# A paired antibody on the HicA toxin: reading the interface edit by edit

The target is a HicA family toxin from *Leuconostoc mesenteroides*, the toxin half of a type II toxin-antitoxin system. The binder is an antibody Fv, one VH paired with one VL. Everything said here about structure or binding is inferred by computation; none of it has been observed at the bench.

The target chain: MSKFEKKVAKMRNNPQGWGIDDLRPVFERYGFVEGPANPGSHVSFSHPKLEKINTIPVHKPIKPVYVKQLIDQIDYLEENKLCVI

The starting design, VH and VL: VH: EVQLQESGPSLVKPSQTLSLTCSVTGDSRYNDYWSWIRKFPGNKLEYMGYIFDDGSTNYHPSLKSRISITRDTSKNQHYLQLSSVTTEDTATYYCANLETFYWGEGTLVTVSA VL: DIVLTQSPATLSVTPGDSVSLSCRASQSISKFLHWYQQKSHESPRLLIKYASTLLSGIPSRFSGSGSGTDFTLSINSVETEDFGMYFCQQFKEPPLTFGGGTKLEIK

Co-folded model of the target and the binder:
């Protein structure tokens, strides 16, 4: 199990307490592209196989809903063989 | 599936405040980011502004002194207020989701004496 | 404000023709550009995100290319349902702005 698979498993078991610097490498590993740098408040991520763009407030801690959203998207991508990794 | 519907008056007099409501129905899981766009006569589009999950807003600079975007999460509604309108504010107004790109059907608002 | 200039303003074609619509930005916007289609009496529909990524359900005859300041929407073998308005929209920085549109019409 890769370090990213282990990190995803931790996030799935407890979606609380993560920061944007925890999420960004996971987004990148699973094929998401970060949106434009917006000073201060939010960052966005897009995946070529998903219609929805994720917009995430960068203030710590990241709300669990955004962590759960990423996990659900990874599960969808893997179930449908749409993962670019 | 998410559906958006704009509602409000179709005729507003100059100097009054234009007030519109966007009602959201259907599966709105993860739908925290809402925007207002308008289309002028002549097919020109303007992104008026949007509201984030924490209630913070981003407004077009030309509208900043007259615009307010707010929301009521318990009703699944968000609102546009545009004060001191003139005939130049005549347009079709759309609400849309910033992340999913669902758009309402649009509502024509005419500003006329 | 970042200005998007679309050309041509109107493009008259016969079904089956292949066409390219241009969008030029007044400064670099990297790939942070969306393409929308708006048919008569309909709301705009997102066709392409991030300059080149085709949305699910959009026919493969549509494609987008470009980065920086020059962007192109291409339609290979135009179909009758493709006629309407096409808008580019930048999201590099606020205020978010649209191009003036290209009307695709039957010759």
């Amino acid at each position: 199990m890769s370090k990213f698979e282990k990190k995803v498993a931790k996030m799935r078991n407890n979606p609380q307490g993560w920061g944007i610097d925890d999420l960004r490498p996971v987004f990148e590993r699973y094929g998401f592209v970060e949106g434009p740098a917006n000073p201060g408040s939010h960052v966005s991520f897009s995946h070529p196989k998903l219609e929805k763009i994720n917009t995430i407030p960068v203030h710590k801690p990241i709300k669990p809903v955004y962590v759960k959203q990423l996990i659900d998207q990874i599960d969808y991508l893997e179930e449908n063989k749409l993962c670019v990794i | 599936e998410v559906q958006l519907q704009e509602s409000g008056p179709s005729l507003v007099k100059p100097s009054q405040t234009l007030s519109l409501t966007c009602s959201v129905t259907g599966d709105s899981r993860y739908n925290d980011y809402w925007s207002w766009i308008r289309k002028f006569p002549g097919n020109k589009l303007e992104y008026m502004g949007y509201i984030f999950d924490d209630g913070s807003t981003n407004y077009h600079p030309s509208l900043k002194s007259r615009i307010s975007i707010t929301r009521d999460t318990s009703k699944n509604q968000h609102y546009l207020q545009l004060s001191s309108v003139t005939t130049e504010d005549t347009a079709t107004y759309y609400c849309a989701n910033l992340e999913t790109f669902y758009w309402g059907e649009g509502t024509l608002v005419t500003v006329s004496a | 404000d970042i200005v998007l200039t679309q050309s041509p303003a109107t493009l008259s074609v016969t079904p089956g023709d292949s066409v390219s619509l241009s969008c030029r930005a007044s400064q670099s916007i990297s790939k942070f550009l969306h393409w929308y289609q708006q048919k008569s009496h309909e709301s705009p529909r997102l066709l392409i995100k991030y300059a080149s990524t085709l949305l699910s359900g959009i026919p493969s005859r549509f494609s987008g290319s470009g980065s920086g300041t020059d962007f192109t929407l291409s339609i290979n073998s135009v179909e009758t349902e493709d006629f309407g308005m096409y808008f580019c929209q930048q999201f590099k920085e606020p205020p978010l702005t649209f191009g003036g549109g290209t009307k695709l019409e039957i010759k």

Residues are numbered sequentially along each chain, not by an antibody scheme.

## How the starting design sits

The two chains share the site. VH covers the target's strand residues H42, T55 and P57 and reaches the helix that carries Y66 and Q69. In CDR-H1, Y30 and Y33 lie against this surface. In CDR-H2, D53 hydrogen-bonds to H42 and Y66 and forms a salt bridge with K63. In CDR-H3, E99 pairs with K52 and hydrogen-bonds to T55, while F101 rests on I53.

VL takes the loops. F32, Y50 and F91 gather around the target's V33, G35 and P36, and VL K49 hydrogen-bonds to S46 and to the backbone of H47 and L50. T53, L55 and S56 of CDR-L2 line up along P48 and E51.

## The VL aromatics over G35 and P36

Step 1 is Y to R at VL position 50. In the parent, this CDR-L2 tyrosine lies against the target's V33, G35 and S46. The effect of the edit on binding, judged against the parent, is predicted to be a large reduction. The model no longer settles on a trustworthy placement, so there are no new contacts to read. A likely reason is that a charged, flexible chain is a poor substitute for an aromatic ring here. The parent stays.

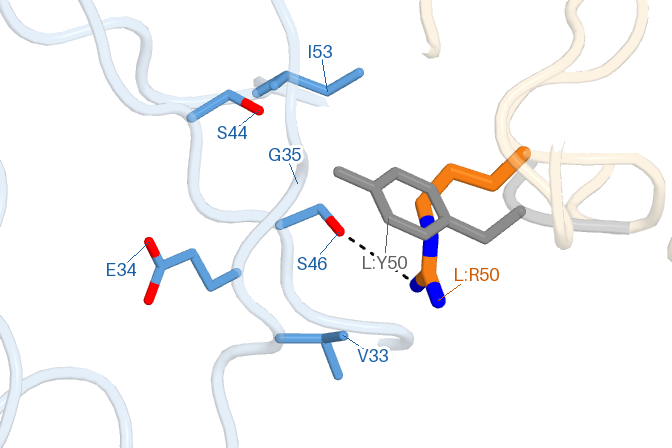
Y to R at VL position 50, with the old side chain in gray, the new one in orange and target residues, including V33, G35 and S46, in blue. Throughout, dashed lines are the polar contacts of just the one model drawn; the discussion ignores those that don't recur across predictions.

Step 2 is F to S at VL position 32, in CDR-L1. The phenylalanine covers the target's G35 and P36. The effect of this edit on binding is predicted to be detrimental. Serine hardly reaches P36, and VH D53 loses its salt bridge with K63, although VH F52 picks up N38 and VL Y50 a hydrogen bond to S44. The probable cause is size: serine is too small and polar to replace the ring. The parent is kept.

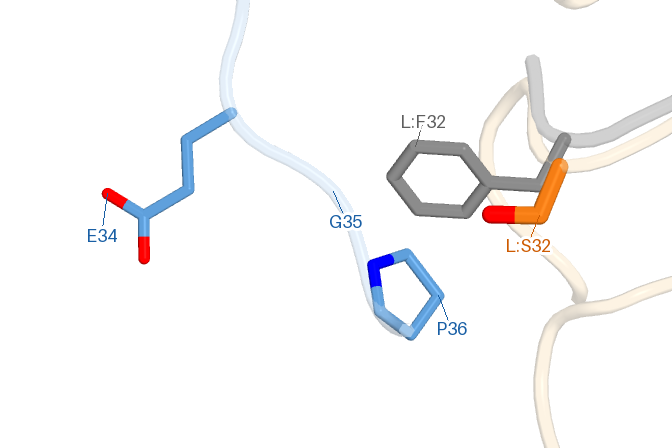
F to S at VL position 32, shown with the target's E34, G35 and P36.

## CDR-H1 and CDR-H2 beside the helix

Step 3 is R to E at VH position 29, in CDR-H1, where the arginine makes no lasting contact with the target. With glutamate there, the binder is predicted to bind the target more readily, and the edit is carried forward into a new parent. The glutamate touches nothing steadily either, and D53 loses its salt bridge with K63, so the contacts don't explain the gain. One possibility is charge at a distance, since the target has more basic than acidic residues.

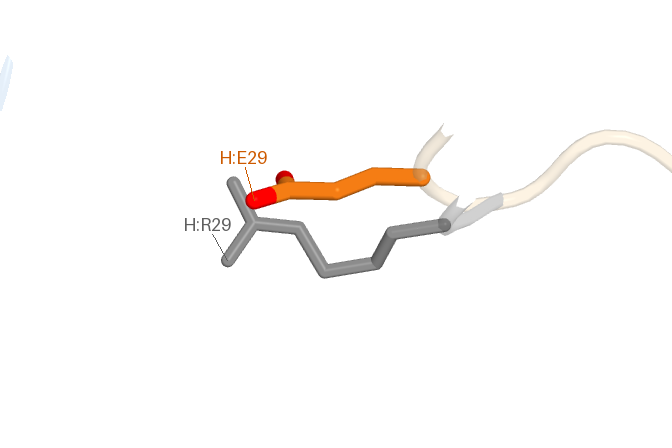
R to E at VH position 29, where no target residue lies close enough to be drawn.

Now let's talk about D to T at VH position 53. In the new parent, this CDR-H2 aspartate hydrogen-bonds to H42 and Y66 and packs against P57. The edit is predicted to hurt binding badly, and the parent stands. No dependable pose comes back. Threonine can still hydrogen-bond, but it lacks the negative charge, which may be what this spot needs next to H42 and K63.

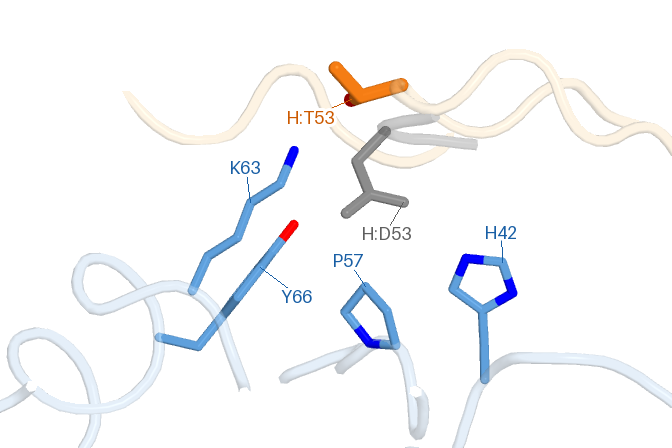
D to T at VH position 53, shown with the target's H42, P57, K63 and Y66.

## The tip of CDR-H3 and the edge of CDR-L3

Step 5 is F to P at VH position 101. The phenylalanine sits on the target's I53. Judged against the parent, the effect of the edit on binding is predicted to be a large reduction, so it is dropped. The model can't place the complex with confidence. Proline is smaller and has no aromatic ring, which probably costs the greasy contact with I53.

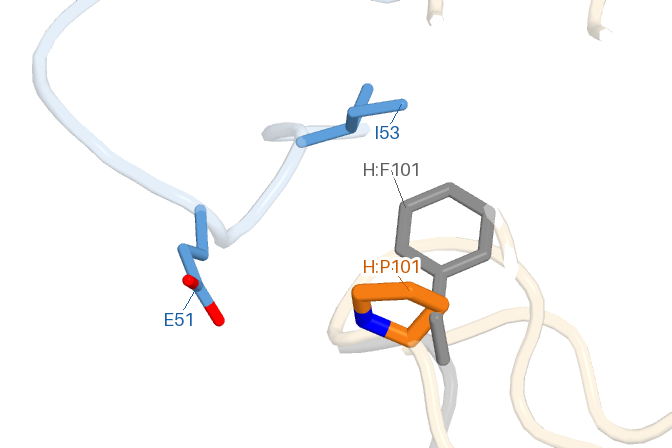
F to P at VH position 101, shown with the target's E51 and I53.

Step 6 is E to R at VL position 93, in CDR-L3, a residue with no steady contact to the target. The effect of this edit on binding is predicted to be detrimental, and the parent is unchanged. The arginine finds no steady partner either, so the contacts give no direct explanation. Swapping a negative charge for a positive one near a target rich in lysine may be enough to account for it.

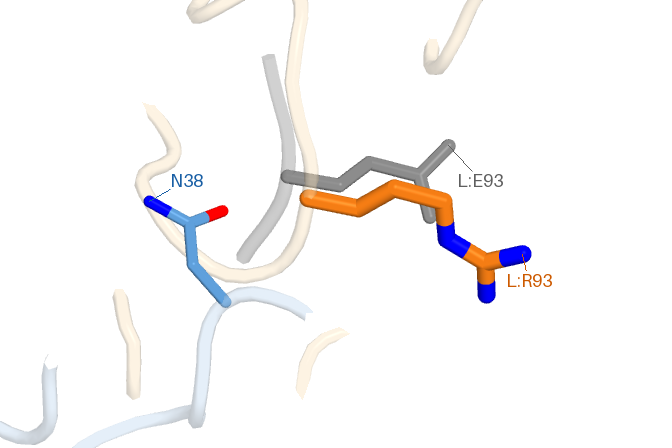
E to R at VL position 93, shown with the target's N38.

## D53 in CDR-H2 and the acid in CDR-H3

Step 7 returns to VH position 53, this time D to L. The aspartate's partners are as before: hydrogen bonds to H42 and Y66, and packing against P57. With leucine in place, the binder is predicted to bind the target far less readily, and the parent holds. Again there is no reliable pose. Leucine has neither charge nor hydrogen-bonding ability, so it would leave these polar partners unsatisfied.

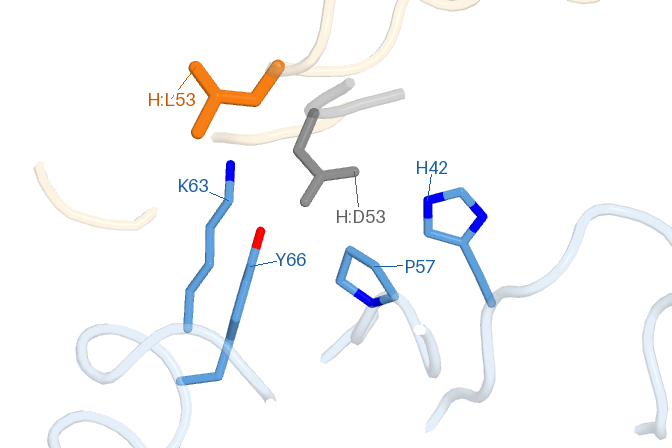
D to L at VH position 53, shown with the target's H42, P57, K63 and Y66.

Let's talk about E to D at VH position 99, which shortens an acid in CDR-H3. The glutamate forms a salt bridge with K52, and its side chain hydrogen-bonds to T55, both to the side chain and to the backbone. It also packs on K52, I53 and T55 and shares a backbone-to-backbone hydrogen bond with I53. The edit is predicted to help binding, and it joins the parent. Aspartate keeps the T55 and I53 contacts but gives up K52. Nearby, F52 now packs on T55, while Y33 loses its packing on H42 and its hydrogen bonds to T55 and Y66. The contact changes alone don't account for the gain; perhaps the shorter acid simply fits more snugly against T55.

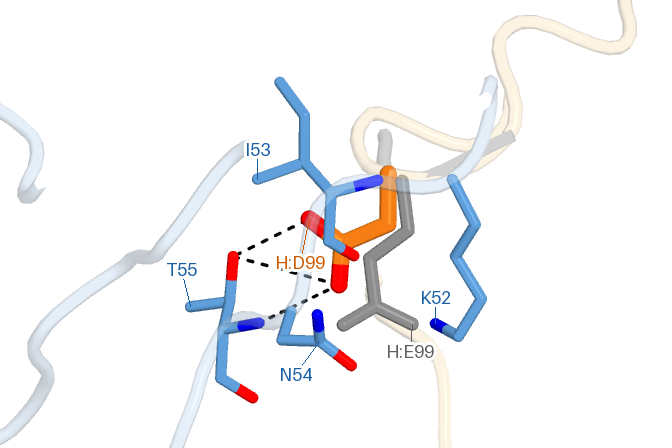
E to D at VH position 99, shown with the target's K52, I53, N54 and T55.

Step 9 is F to Y at VH position 101, where the phenylalanine still rests on I53. Judged against the parent, the effect of this edit on binding is predicted to be a large reduction, and the edit is not kept. No confident placement emerges. The ring is retained, so the added hydroxyl is the likely problem: a polar group seems unwelcome against I53.

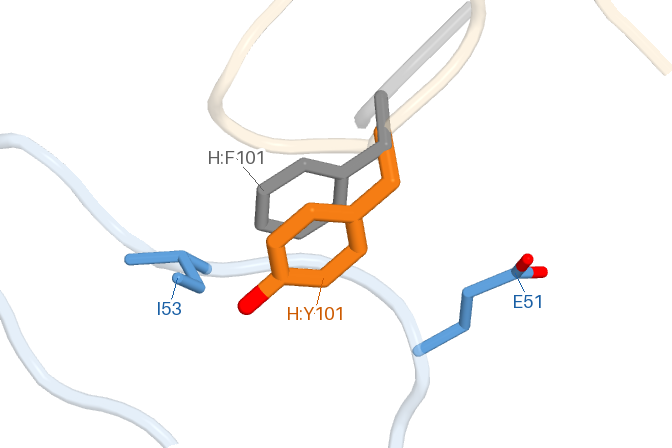
F to Y at VH position 101, shown with the target's E51 and I53.

## The first loops of both chains

Step 10 is D to N at VH position 32, in CDR-H1. The aspartate has no steady contact with the target. The effect of this edit on binding is predicted to be neutral, and the parent is retained. Asparagine does come to rest on Y66, but this extra touch brings no visible benefit. Losing a negative charge may offset it.

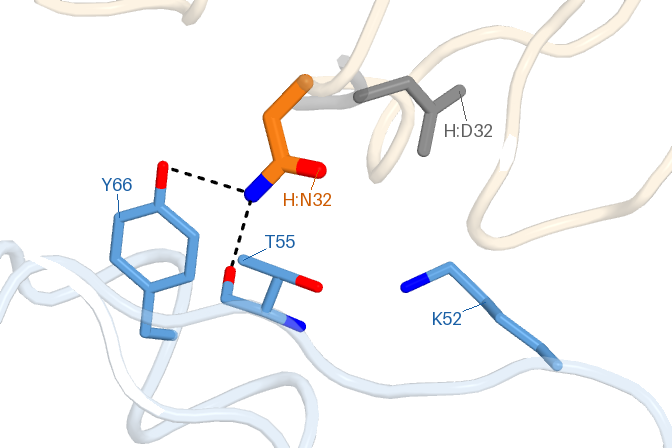
D to N at VH position 32, shown with the target's K52, T55 and Y66.

Step 11 is F to V at VL position 32, where the phenylalanine covers G35 and P36. With valine there, the binder is predicted to bind the target far less readily, so the parent remains. Valine still touches P36, but G35 is lost, VL Y50 also leaves G35, and F91 leaves P36. VH N58 gains a hydrogen bond to N38. Like serine, valine lacks the broad aromatic face, the probable reason both fall short.

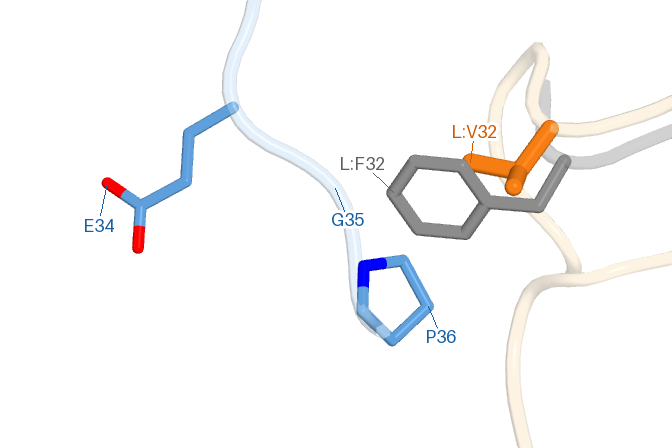
F to V at VL position 32, shown with the target's E34, G35 and P36.

## I53 under CDR-H3, and Y50 in CDR-L2

Let's talk about F to P at VH position 101 once more, now in the parent that carries D99. The phenylalanine's contact is still I53. The edit is again predicted to hurt binding badly, and the parent stays. This time the model does give a pose, with proline against E51 instead of I53. T100 loses K52 and VL S56 loses E51, while F52 gains Y66 and VL K49 gains I53. The missing aromatic ring remains the simplest explanation.

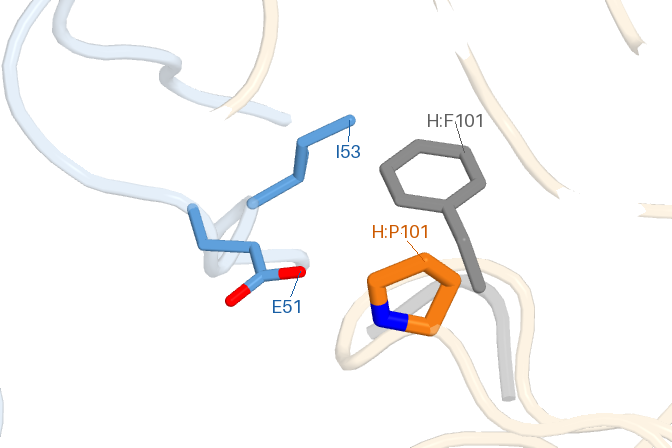
F to P at VH position 101 in the parent carrying D99, shown with the target's E51 and I53.

Step 13 is Y to H at VL position 50, where the tyrosine packs on G35 and S46. Judged against the parent, the effect of the edit on binding is predicted to be a large reduction, and it is set aside. Histidine hydrogen-bonds to S46 but no longer covers G35. Its smaller, more polar ring probably can't fill the space that tyrosine does.

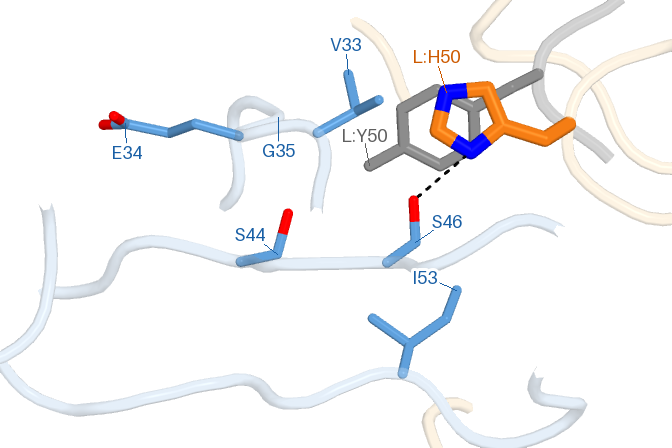
Y to H at VL position 50, shown with target residues including V33, G35, S46 and I53.

## CDR-L2 along P48 and E51

Step 14 is S to Y at VL position 56. The serine packs on the target's E51. The effect of this edit on binding is predicted to be neutral, and the parent is kept. Tyrosine makes no steady contact, so the serine's touch on E51 was probably worth little in that parent.

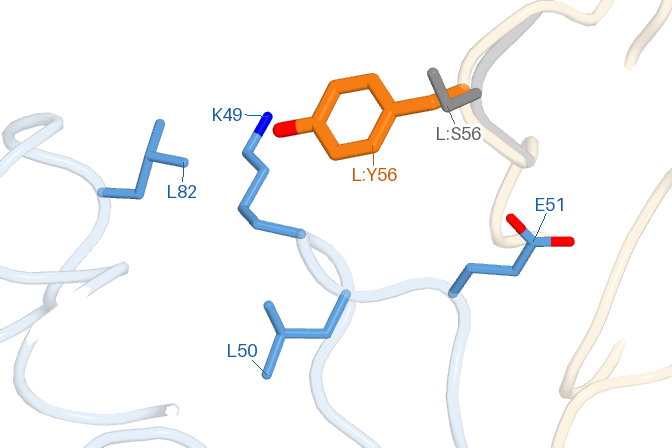
S to Y at VL position 56, shown with the target's K49, L50, E51 and L82.

Step 15 is T to R at VL position 53, where the threonine packs on P48. With arginine there, the binder is predicted to bind the target far less readily, and the parent stands. No trustworthy pose is returned. A long, positively charged side chain is likely a poor match for a small contact on a rather basic target.

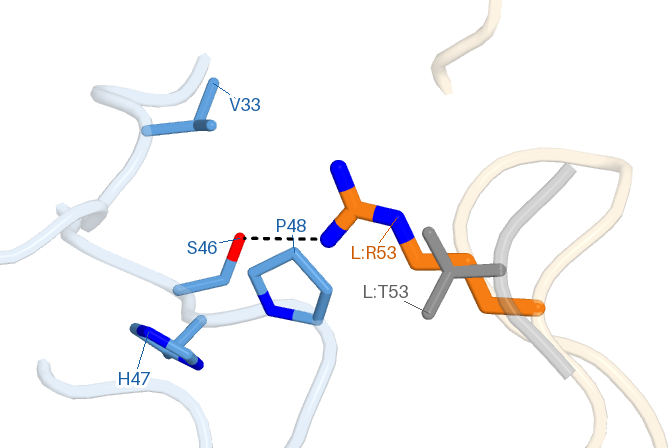
T to R at VL position 53, shown with the target's V33, S46, H47 and P48.

Let's talk about T to D at the same VL position, 53, starting from the same threonine on P48. This edit is predicted to help binding, and it is carried forward. Aspartate keeps the P48 contact, and the neighboring VL K49 now packs on E51 as well. Aspartate is compact and negative where arginine is long and positive, which fits the opposite predictions for the two.

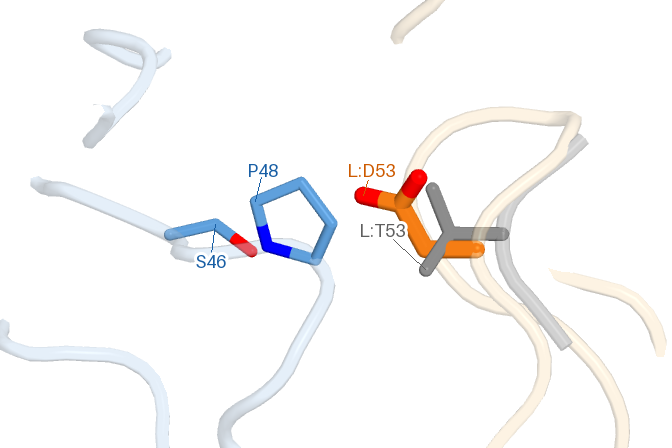
T to D at VL position 53, shown with the target's S46 and P48.

## The best design as a whole

The overall best is the parent after that edit. It carries E29 and D99 in VH and D53 in VL, and its predicted binding is far better than the starting design's.

The final design, VH and VL: VH: EVQLQESGPSLVKPSQTLSLTCSVTGDSEYNDYWSWIRKFPGNKLEYMGYIFDDGSTNYHPSLKSRISITRDTSKNQHYLQLSSVTTEDTATYYCANLDTFYWGEGTLVTVSA VL: DIVLTQSPATLSVTPGDSVSLSCRASQSISKFLHWYQQKSHESPRLLIKYASDLLSGIPSRFSGSGSGTDFTLSINSVETEDFGMYFCQQFKEPPLTFGGGTKLEIK

Its interface is modelled with confidence. VH D99 holds T55 and I53, F101 sits on I53, and VH D53 hydrogen-bonds to Y66. In VL, F32 and F91 cover P36, Y50 spans V33, G35, S46 and I53, and S56 now hydrogen-bonds to E51.

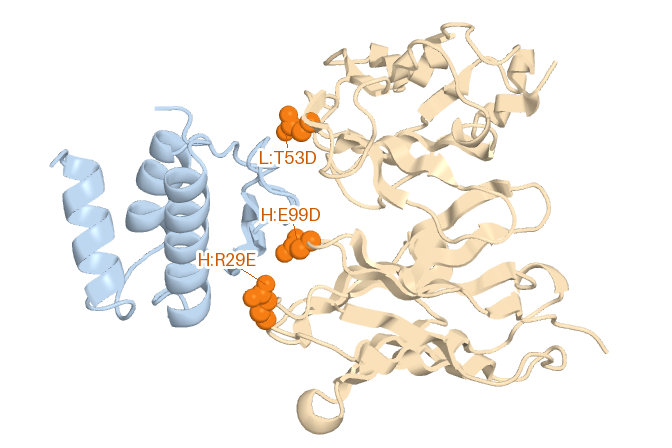
The whole final complex, with the target in pale blue, the binder in pale orange and the side chains that differ from the start as orange spheres.

## What this target wants from a binder

The predictions favor aromatic side chains over the target's hydrophobic patches. Phenylalanine at VL 32 suits G35 and P36, and neither serine nor valine replaces it. Tyrosine at VL 50 outdoes both arginine and histidine. At VH 101, phenylalanine is favored over I53; proline fails in two different parents, and even tyrosine's single hydroxyl is predicted to be costly.

They also favor acids at particular points. VH 53 needs its aspartate near H42 and Y66, and VH 99 does better with aspartate than with glutamate beside T55. Aspartate at VL 53 and glutamate at VH 29 are favored too, though the latter's benefit has no visible contact behind it.

What to avoid is added positive charge: arginine is predicted to do harm at VL 50, 53 and 93. That fits a target with a surplus of basic residues, but the charge argument remains an inference. VH 32 and VL 56 look more forgiving, at least for the one substitution modelled at each.